Student: What surface does this nanobody cover on its target, an HNH endonuclease from Bacteroidota?

The target sequence is: MRKGISAKLKQQIALRANFRCEYCLLPDKVSFYNFHIDHIRSLKHGGSSEVDNLAYCCPDCNHFKGTDIGSYTIDDELVRFFNPRIELWKDNFEIINGLILSKTDIAKVTEQIFKFNDVDRVIFRIELIKLGLY

The starting nanobody is: QVQLVESGGGLVQPGGSLRLSCAASGSVSRFNIMGWYRQAPGEQRESVASMIGRDGIYYADSVKGRFTISRDNAKNTVALQMNSLKPEDTAVYYCHAGGYRISRYSEYWGQGTQVTVSS

In silico complex, binder last:
């Protein structure tokens, strides 16, 4: 029988993430909704509940990711999503004026499926930048 | 539909205090951002103080230590306590509310209330 993720472990994962979404870097303090513990490789696809498969995740990114683990490039190549346990965010993404720009194929499929740059998400990040919170 | 109703503006001497209040119609949980902007004649509207989410608070450098923003969820209001007022605080103050949920951001503005600090 498998136990859920303990409160202590959830706190450790949040601290490891510096209390930010590990996909879009949104800080949890600006959200009324609790952040999620995301299975990077989802349970549906055989992912484990070990700390090396867990990420701190905002409600938006959790909603859009669902159980998906990758998508296709414009050239029809299957590419997995960005994995915050093994890849550096700065090597894959760049923030410009509230937009999260993608530097790699992994970043691009992640950005598109997670909808990082939906207009209202960008507008919200621009406001947070003005307030020194993003 | 959301409506923001402001009160508490007026004329005050330098060093004085005012308390601005803004009542928002609708659920308090709809607003990720509630706060105050101000605009002096000939200037751009600037953020003064905001509460964001559960624990986010912003103050402009020019008001830190003098102004305090607070929220009363039971009354669905946000307030700005303004102490040690200076002539440069003279402006129209606007209540601002922003709701963000799953890639949807909406914002609302009050009509503005004049604050005048006469030297």
């Amino acid at each position: 029988m498998r136990k859920g993720i303990s409160a202590k472990l959830k706190q450790q994962i949040a601290l490891r993430a510096n209390f930010r979404c590990e996909y879009c870097l949104l800080p949890d303090k600006v959200s009324f909704y609790n952040f999620h513990i995301d299975h990077i490789r989802s349970l549906k696809h055989g992912g484990s509940s070990e700390v090396d498969n867990l990420a701190y995740c905002c409600p938006d990114c959790n909603h859009f990711k669902g159980t998906d683990i990758g998508s296709y490039t414009i050239d029809d190549e299957l590419v997995r999503f960005f994995n915050p346990r093994i890849e550096l965010w700065k090597d894959n993404f760049e923030i410009i004026n509230g937009l999260i720009l993608s530097k790699t194929d992994i970043a691009k499929v992640t950005e598109q499926i997670f909808k990082f740059n939906d207009v209202d998400r960008v507008i919200f990040r621009i406001e947070l930048i003005k307030l020194g919170l993003y | 539909q959301v409506q923001l109703v402001e009160s508490g503006g007026g004329l005050v001497q330098p060093g004085g205090s005012l308390r601005l209040s803004c009542a928002a119609s609708g659920s308090v949980s709809r607003f990720n951002i509630m706060g105050w902007y101000r605009q002096a004649p000939g200037e751009q509207r600037e953020s003064v103080a905001s509460m964001i989410g559960r624990d986010g608070i912003y103050y402009a450098d020019s008001v830190k230590g003098r102004f305090t923003i607070s929220r009363d969820n039971a009354k669905n209001t946000v307030a700005l306590q303004m102490n040690s007022l200076k002539p440069e605080d003279t402006a129209v103050y606007y209540c601002h509310a922003g709701g963000y949920r799953i890639s949807r951001y909406s914002e609302y503005w009050g009509q503005g209330t004049q604050v005048t600090v006469s030297s």

Tutor: It covers helices and loops around target residues 29–33, 60–64 and 120–133, a mix of hydrophobic and charged side chains. Numbering is sequential along each chain, with no antibody scheme. All structures and outcomes here are computed, not measured.

Student: Mutations are always in the binder. Its CDR2 Arg54 hydrogen-bonds to target Lys29, Phe32 and Asn34. In CDR3, Arg101 rests on target Tyr33, and Tyr105 on Asp120, Ile123 and Phe124. Is Arg54Tyr/Arg101His/Tyr105Ser likely to make it stickier?

Tutor: No, it is predicted to be less sticky, so the start remains the running best. No reliable pose emerges. Losing Tyr105's broad ring may matter, but the three mutations can't be separated.

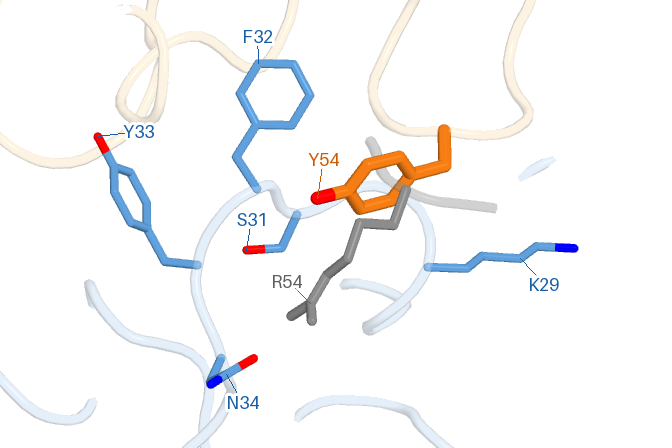
Arg54Tyr near target Lys29, Phe32 and Asn34, with the old side chain gray, the new one orange and target residues blue. In every panel, a dashed line is a polar contact in that particular model; the text follows the consensus of the predictions, so the two can differ.

Student: CDR1 Ile33 contacts target Phe124 and Glu127, while CDR3 Tyr100 hydrogen-bonds to target Asp60 and lies against Arg121 and Phe124. How would Ile33Pro/Tyr100Asn change the interaction?

Tutor: The prediction is little change, so neither is kept. Pro33 only grazes target Glu127, Asn100 only grazes Asp120, and binder Ile102 loses packing. New contacts, including binder Ile52 against target Phe124, may compensate.

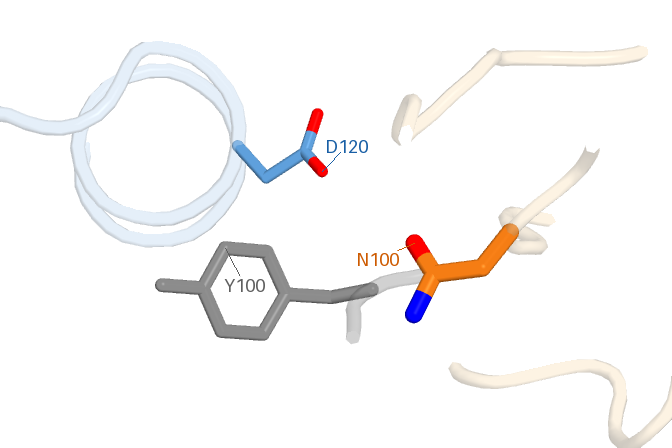
Tyr100Asn near target Asp120, with the old binder laid onto the new pose.

Student: CDR3 Ser103 hydrogen-bonds to target Asp60 and Asp118, against Phe64 and Arg121. Does Ser103Ile bind more tightly than the running best?

Tutor: No, less tightly in the model, and it is dropped. No convincing complex forms, perhaps because a branched side chain is too bulky for that niche.

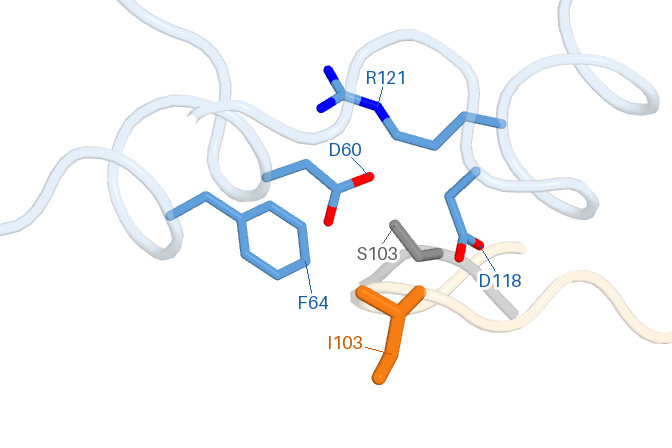
Ser103Ile among target Asp60, Phe64, Asp118 and Arg121.

Student: CDR2 Tyr58 leans on target Leu131, and CDR3 Glu107 has no consistent contact. Is Tyr58Arg/Glu107Gln a stronger or weaker binder?

Tutor: Stronger, as computed, and it becomes the running best. Arg58 brushes target Leu131 and Gly132, Gln107 brushes Ile123 and Glu127, and some contacts elsewhere fade. That hardly explains the gain, though removing a negative charge near target Glu127 could help.

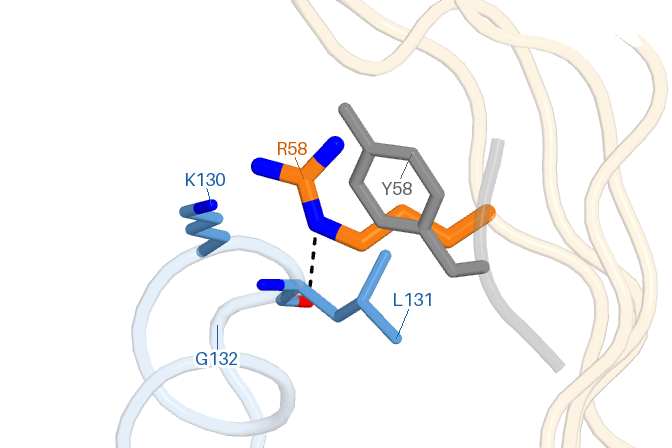
Tyr58Arg beside target Lys130, Leu131 and Gly132.

Student: Binder Ser103 now bonds to target Asp60 through both backbone and side chain, and touches Phe64. Claim: Ser103Ala is a better binder. Agree or disagree?

Tutor: Disagree; it is predicted to be about equal, so serine stays. Alanine retains the backbone bond and nestles against target Phe64 and Arg121. Small size seems to matter more than the hydroxyl.

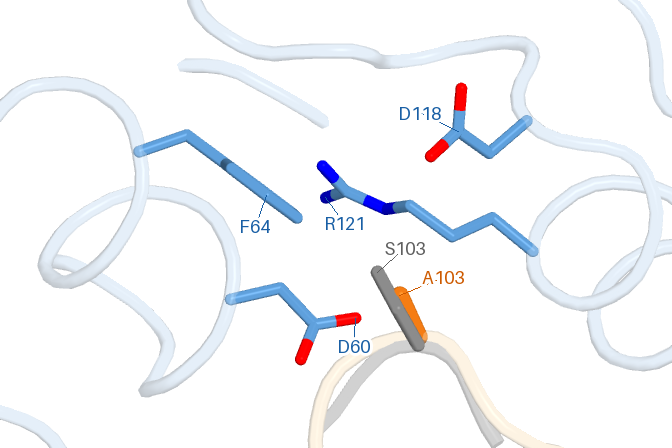
Ser103Ala among target Asp60, Phe64, Asp118 and Arg121.

Student: In CDR1, Ser29 skims target Phe32, while Asn32 packs against it and hydrogen-bonds to the target's Val30 backbone. Would swapping in Ser29Ile/Asn32Lys be an upgrade?

Tutor: No, a predicted downgrade, and it is discarded. The placement becomes uncertain. Lysine may be too long to reproduce asparagine's bond, though Ile29 could also contribute.

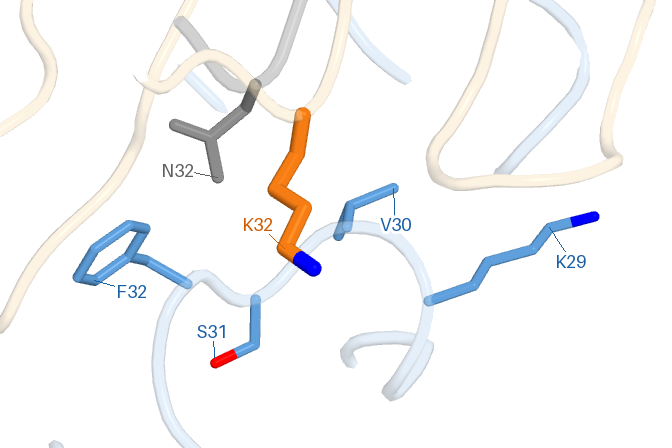
Asn32Lys near target Lys29, Val30, Ser31 and Phe32.

Student: CDR1 Arg30 and Phe31 lightly touch target Phe32, as binder Arg58 does target Leu131 and Gly132. Is Arg30Trp/Phe31Leu/Arg58Leu likely to be stickier?

Tutor: No, binding is expected to be unchanged, and the running best stands. Trp30 packs against target Phe32, Leu31 makes no lasting contact, and Leu58 meets target Leu131 and Leu133. Hydrophobic groups appear to fit these spots, without a net gain here.

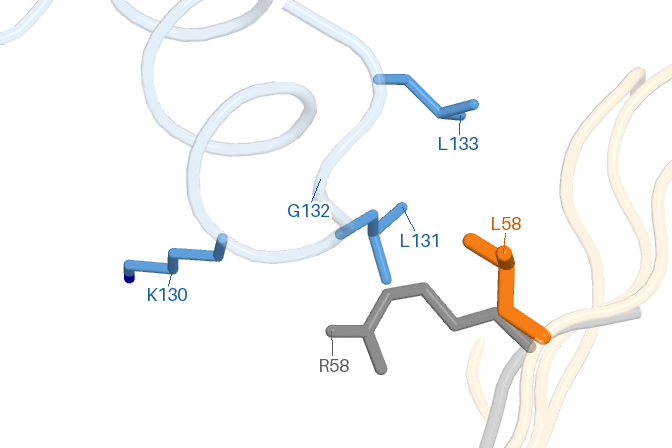
Arg58Leu beside target Leu131, Gly132 and Leu133.

Student: CDR3 Ile102 sits against target Pro59, Asp60 and His63. How would Ile102Asn change the interaction?

Tutor: It would strengthen it, the model says, so Asn102 is carried forward. It makes only glancing contact with target Asp60, so extra packing isn't the reason. Perhaps a neutral polar group suits this acidic edge better.

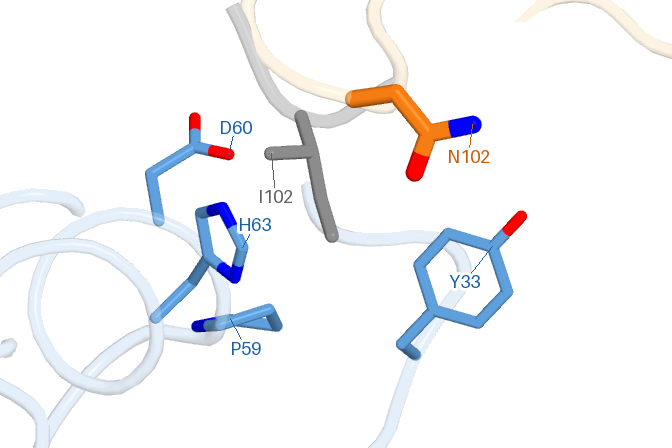
Ile102Asn near target Tyr33, Pro59, Asp60 and His63.

Student: Binder Asn32 still bonds to the target's Val30 backbone and touches Phe32. Does Asn32Met bind more tightly?

Tutor: No, it is predicted to bind far less tightly, so asparagine stays. Methionine reaches target Ser31, Phe32 and Phe124 but gives up the hydrogen bond. Binder Ser103 also loses its backbone bond to target Asp60 and its contact with Phe64, suggesting that the longer side chain unsettles CDR3.

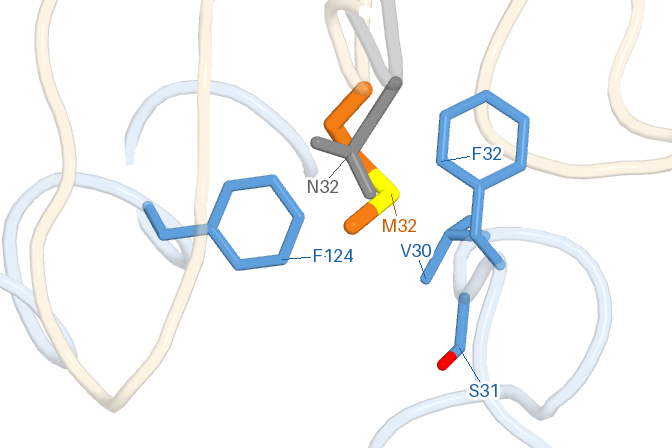
Asn32Met among target Val30, Ser31, Phe32 and Phe124.

Student: Binder Tyr105 makes a backbone hydrogen bond to target Asp120 and lies along Ile123, Phe124 and Glu127. Is Tyr105Lys stronger or weaker?

Tutor: Much weaker by prediction, and it is rejected. There is no dependable pose. Despite the nearby target acids, a thin, charged chain probably can't replace a ring covering this hydrophobic stretch of helix.

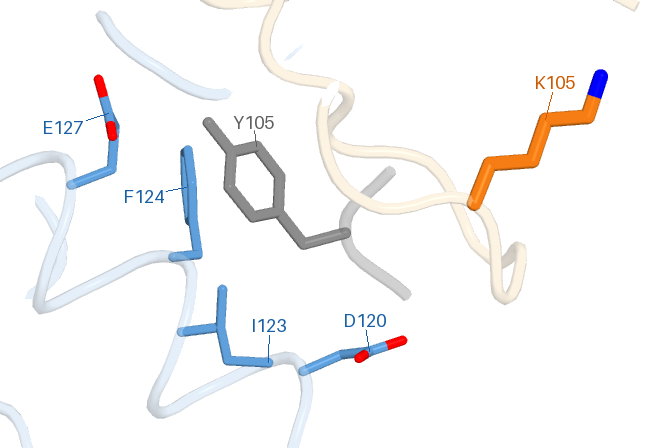
Tyr105Lys by target Asp120, Ile123, Phe124 and Glu127, with the variant laid onto the earlier design's pose.

Student: Binder Ile33 now touches target Leu131, Ser103 holds target Asp60 and Phe64, and Tyr105 covers that same helix. Claim: Ile33Val/Ser103Gly/Tyr105Ile binds better. Agree or disagree?

Tutor: Disagree; it is modelled as far worse and isn't kept. It finds no trustworthy pose. Losing the ring again is a plausible cause, but glycine could loosen CDR3 and valine shortens a hydrophobic contact.

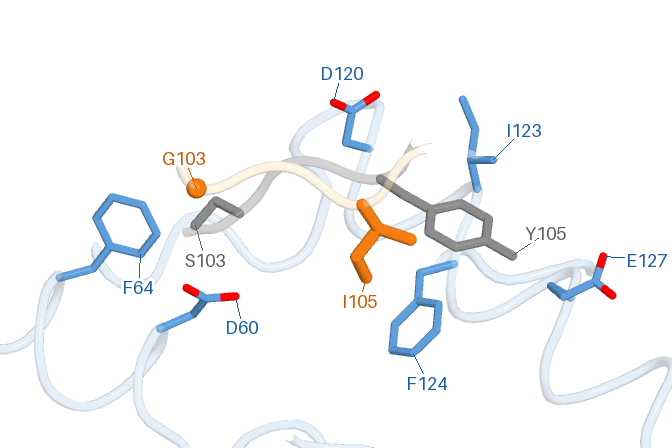
Tyr105Ile and Ser103Gly near target Asp60, Phe64, Ile123 and Phe124, with the variant laid onto the earlier design's pose.

Student: Binder Asn32 bonds to the target's Val30 backbone, Arg58 now bonds to its Leu131 backbone, and Asn102 grazes its Asp60. Suppose someone swaps in Asn32Phe/Arg58Lys/Asn102Phe. Is that an upgrade?

Tutor: No, a large predicted downgrade, so the running best holds. No pose is credible. Trouble with another large residue at binder position 32 would fit the methionine result, but that mutation isn't isolated here.

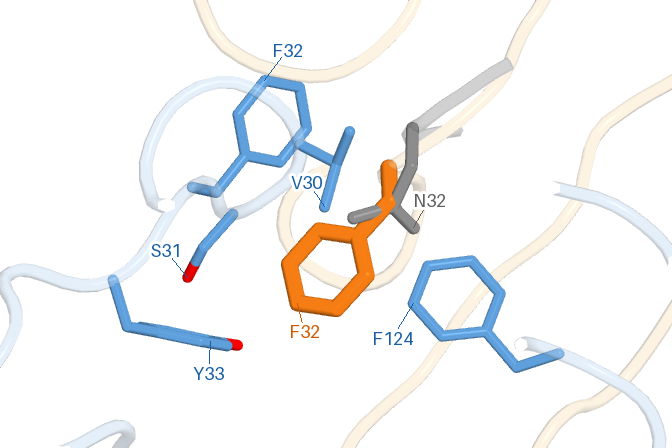
Asn32Phe near target Val30, Phe32, Tyr33 and Phe124.

Student: With binder Ile33 against target Leu131 and Asn102 just reaching target Asp60, is Ile33Gly/Asn102Asp likely to be stickier?

Tutor: No, it is expected to be far less sticky, and both are left behind. The model can't place it reliably. Glycine removes hydrophobic packing, and aspartate might repel target Asp60; either could be responsible.

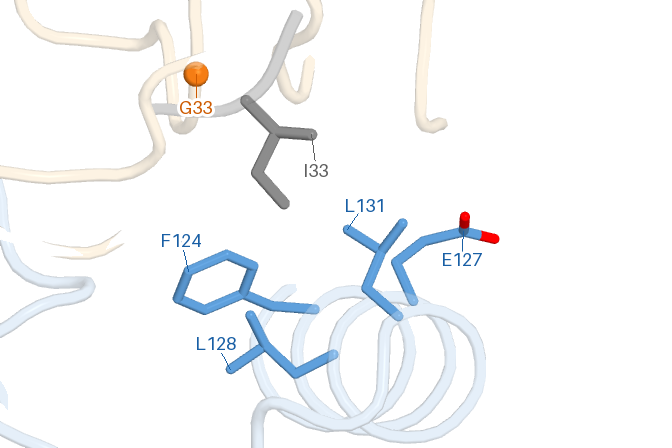
Ile33Gly facing target Phe124, Glu127, Leu128 and Leu131.

Student: CDR2 Gly56 has no persistent target contact in the running best. How would Gly56Ile change the interaction?

Tutor: It is predicted to strengthen it, giving a new running best. Isoleucine settles against target Lys29 and Leu133, probably filling empty space beside the leucine and the lysine's hydrocarbon stem. Binder Arg54 gains packing with target Phe32 while binder Asn32 loses it, and Arg58 reaches target Leu133.

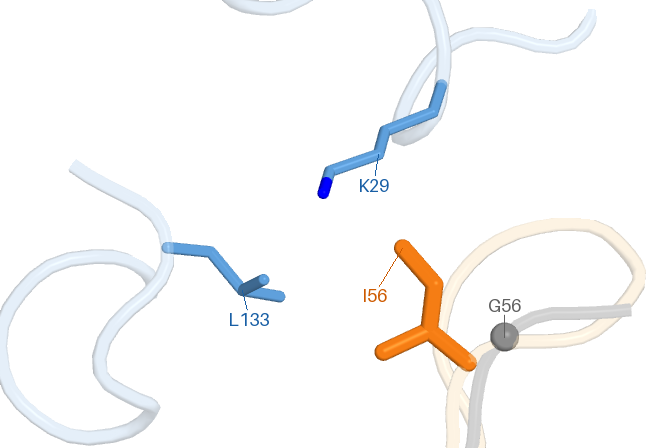
Gly56Ile beside target Lys29 and Leu133.

Student: Binder Arg30 now rests on target Phe32. Does Arg30Gly bind more tightly?

Tutor: No, less tightly as computed, so arginine stays. Glycine hardly reaches the ring, and binder Arg54 and Arg58 lose their packing with target Phe32 and Leu133, respectively. Since tryptophan was tolerated in combination, bulk may matter more here than charge.

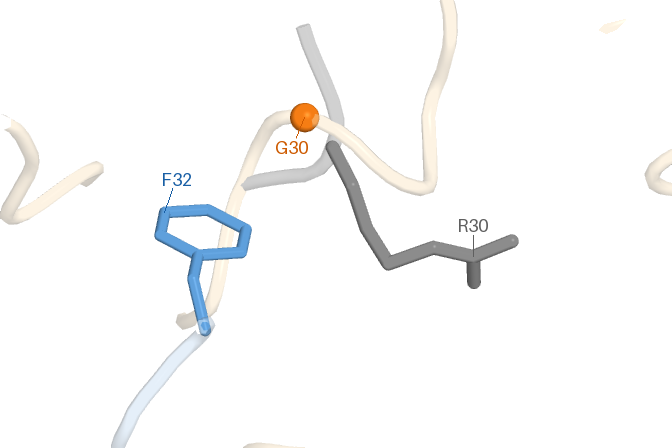
Arg30Gly beside target Phe32.

Student: CDR2 Gly53 skims target Lys29 and Phe32. Binder Arg58 bonds to the target's Leu131 backbone and touches Leu133, while CDR3 Ser106 has no regular contact. Is Gly53Ala/Arg58Tyr/Ser106Asp stronger or weaker?

Tutor: Stronger in the prediction, and all three carry forward. Ala53 meets target Val30, and the restored Tyr58 lies on target Leu131. That packing may outweigh placing Asp106 near the like-charged target Asp120, but no single mutation can take the credit.

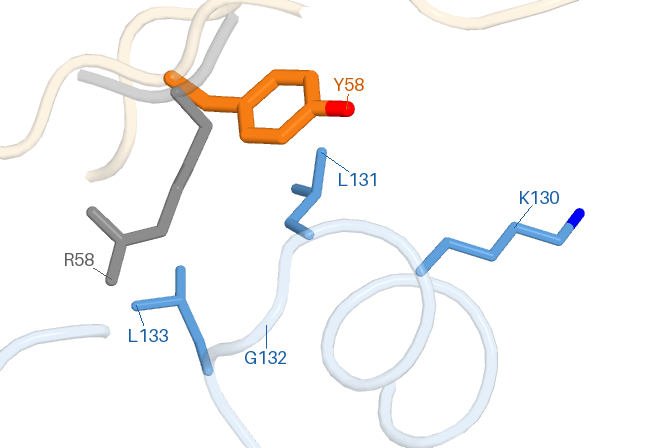
Arg58Tyr beside target Lys130, Leu131, Gly132 and Leu133.

Student: CDR1 Met34 makes no stable target contact. CDR2 Ile52 touches target Val30, Leu131 and Leu133, and binder Ser103 bonds to target Asp60 against Phe64 and Arg121. Claim: Met34Leu/Ile52Val/Ser103Ala binds better. Agree or disagree?

Tutor: Agree, it is predicted to bind better and becomes the running best. Leu34 stays off the target, Val52 keeps target Val30 and Leu133, and Ala103 keeps the backbone bond and packing. Binder Ser50 now meets target Leu131, and Ile33 regains target Phe124. Ser103Ala alone was neutral earlier, so the gain may reflect a joint adjustment of fit.

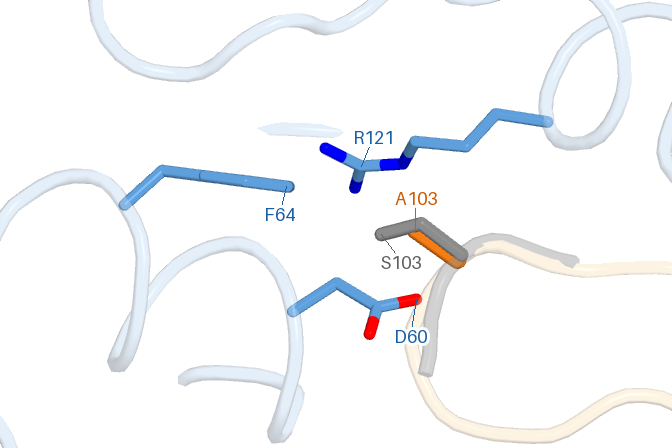
Ser103Ala among target Asp60, Phe64 and Arg121.

Student: Which design is best overall?

Tutor: That last one, with a confidently modelled interface and predicted binding far better than the start. It carries Met34Leu/Ile52Val/Gly53Ala/Gly56Ile/Ile102Asn/Ser103Ala/Ser106Asp/Glu107Gln.

Its sequence is: QVQLVESGGGLVQPGGSLRLSCAASGSVSRFNILGWYRQAPGEQRESVASMVARDIIYYADSVKGRFTISRDNAKNTVALQMNSLKPEDTAVYYCHAGGYRNARYDQYWGQGTQVTVSS

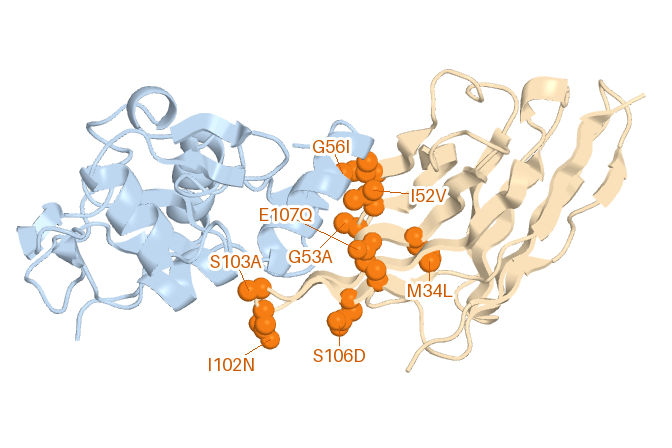
The final complex, with the target pale blue, the binder pale orange and side chains that differ from the start as orange spheres.

Student: So what does this target want from a binder?

Tutor: The predictions favor hydrophobic cover for target Val30, Leu131 and Leu133, supplied by binder Val52, Ala53, Ile56 and Tyr58, with Ile33 reaching target Phe124 and Leu131. Of these, only Ile56 shows its benefit alone, and position 58 accepts several side chains.

In CDR3, they favor the Tyr105 ring along target Ile123 and Phe124, serine or alanine at 103 with its backbone bonded to target Asp60, and neutral, polar asparagine at 102. Binder Tyr100 also bonds to target Asp60, though a variant lacking it holds level, and framework Tyr37 bonds to target Glu127. Near target Phe32, they favor a substantial side chain at binder position 30 and Asn32 bonded to the target's Val30 backbone, while binder Arg54 bonds to the backbone of target Ser31 and Phe32.

They disfavor bulky residues at binder positions 32 and 103, glycine at 30 and loss of the ring at 105. Glycine at 33 and an acid at 102 are also suspect, though they appear only together.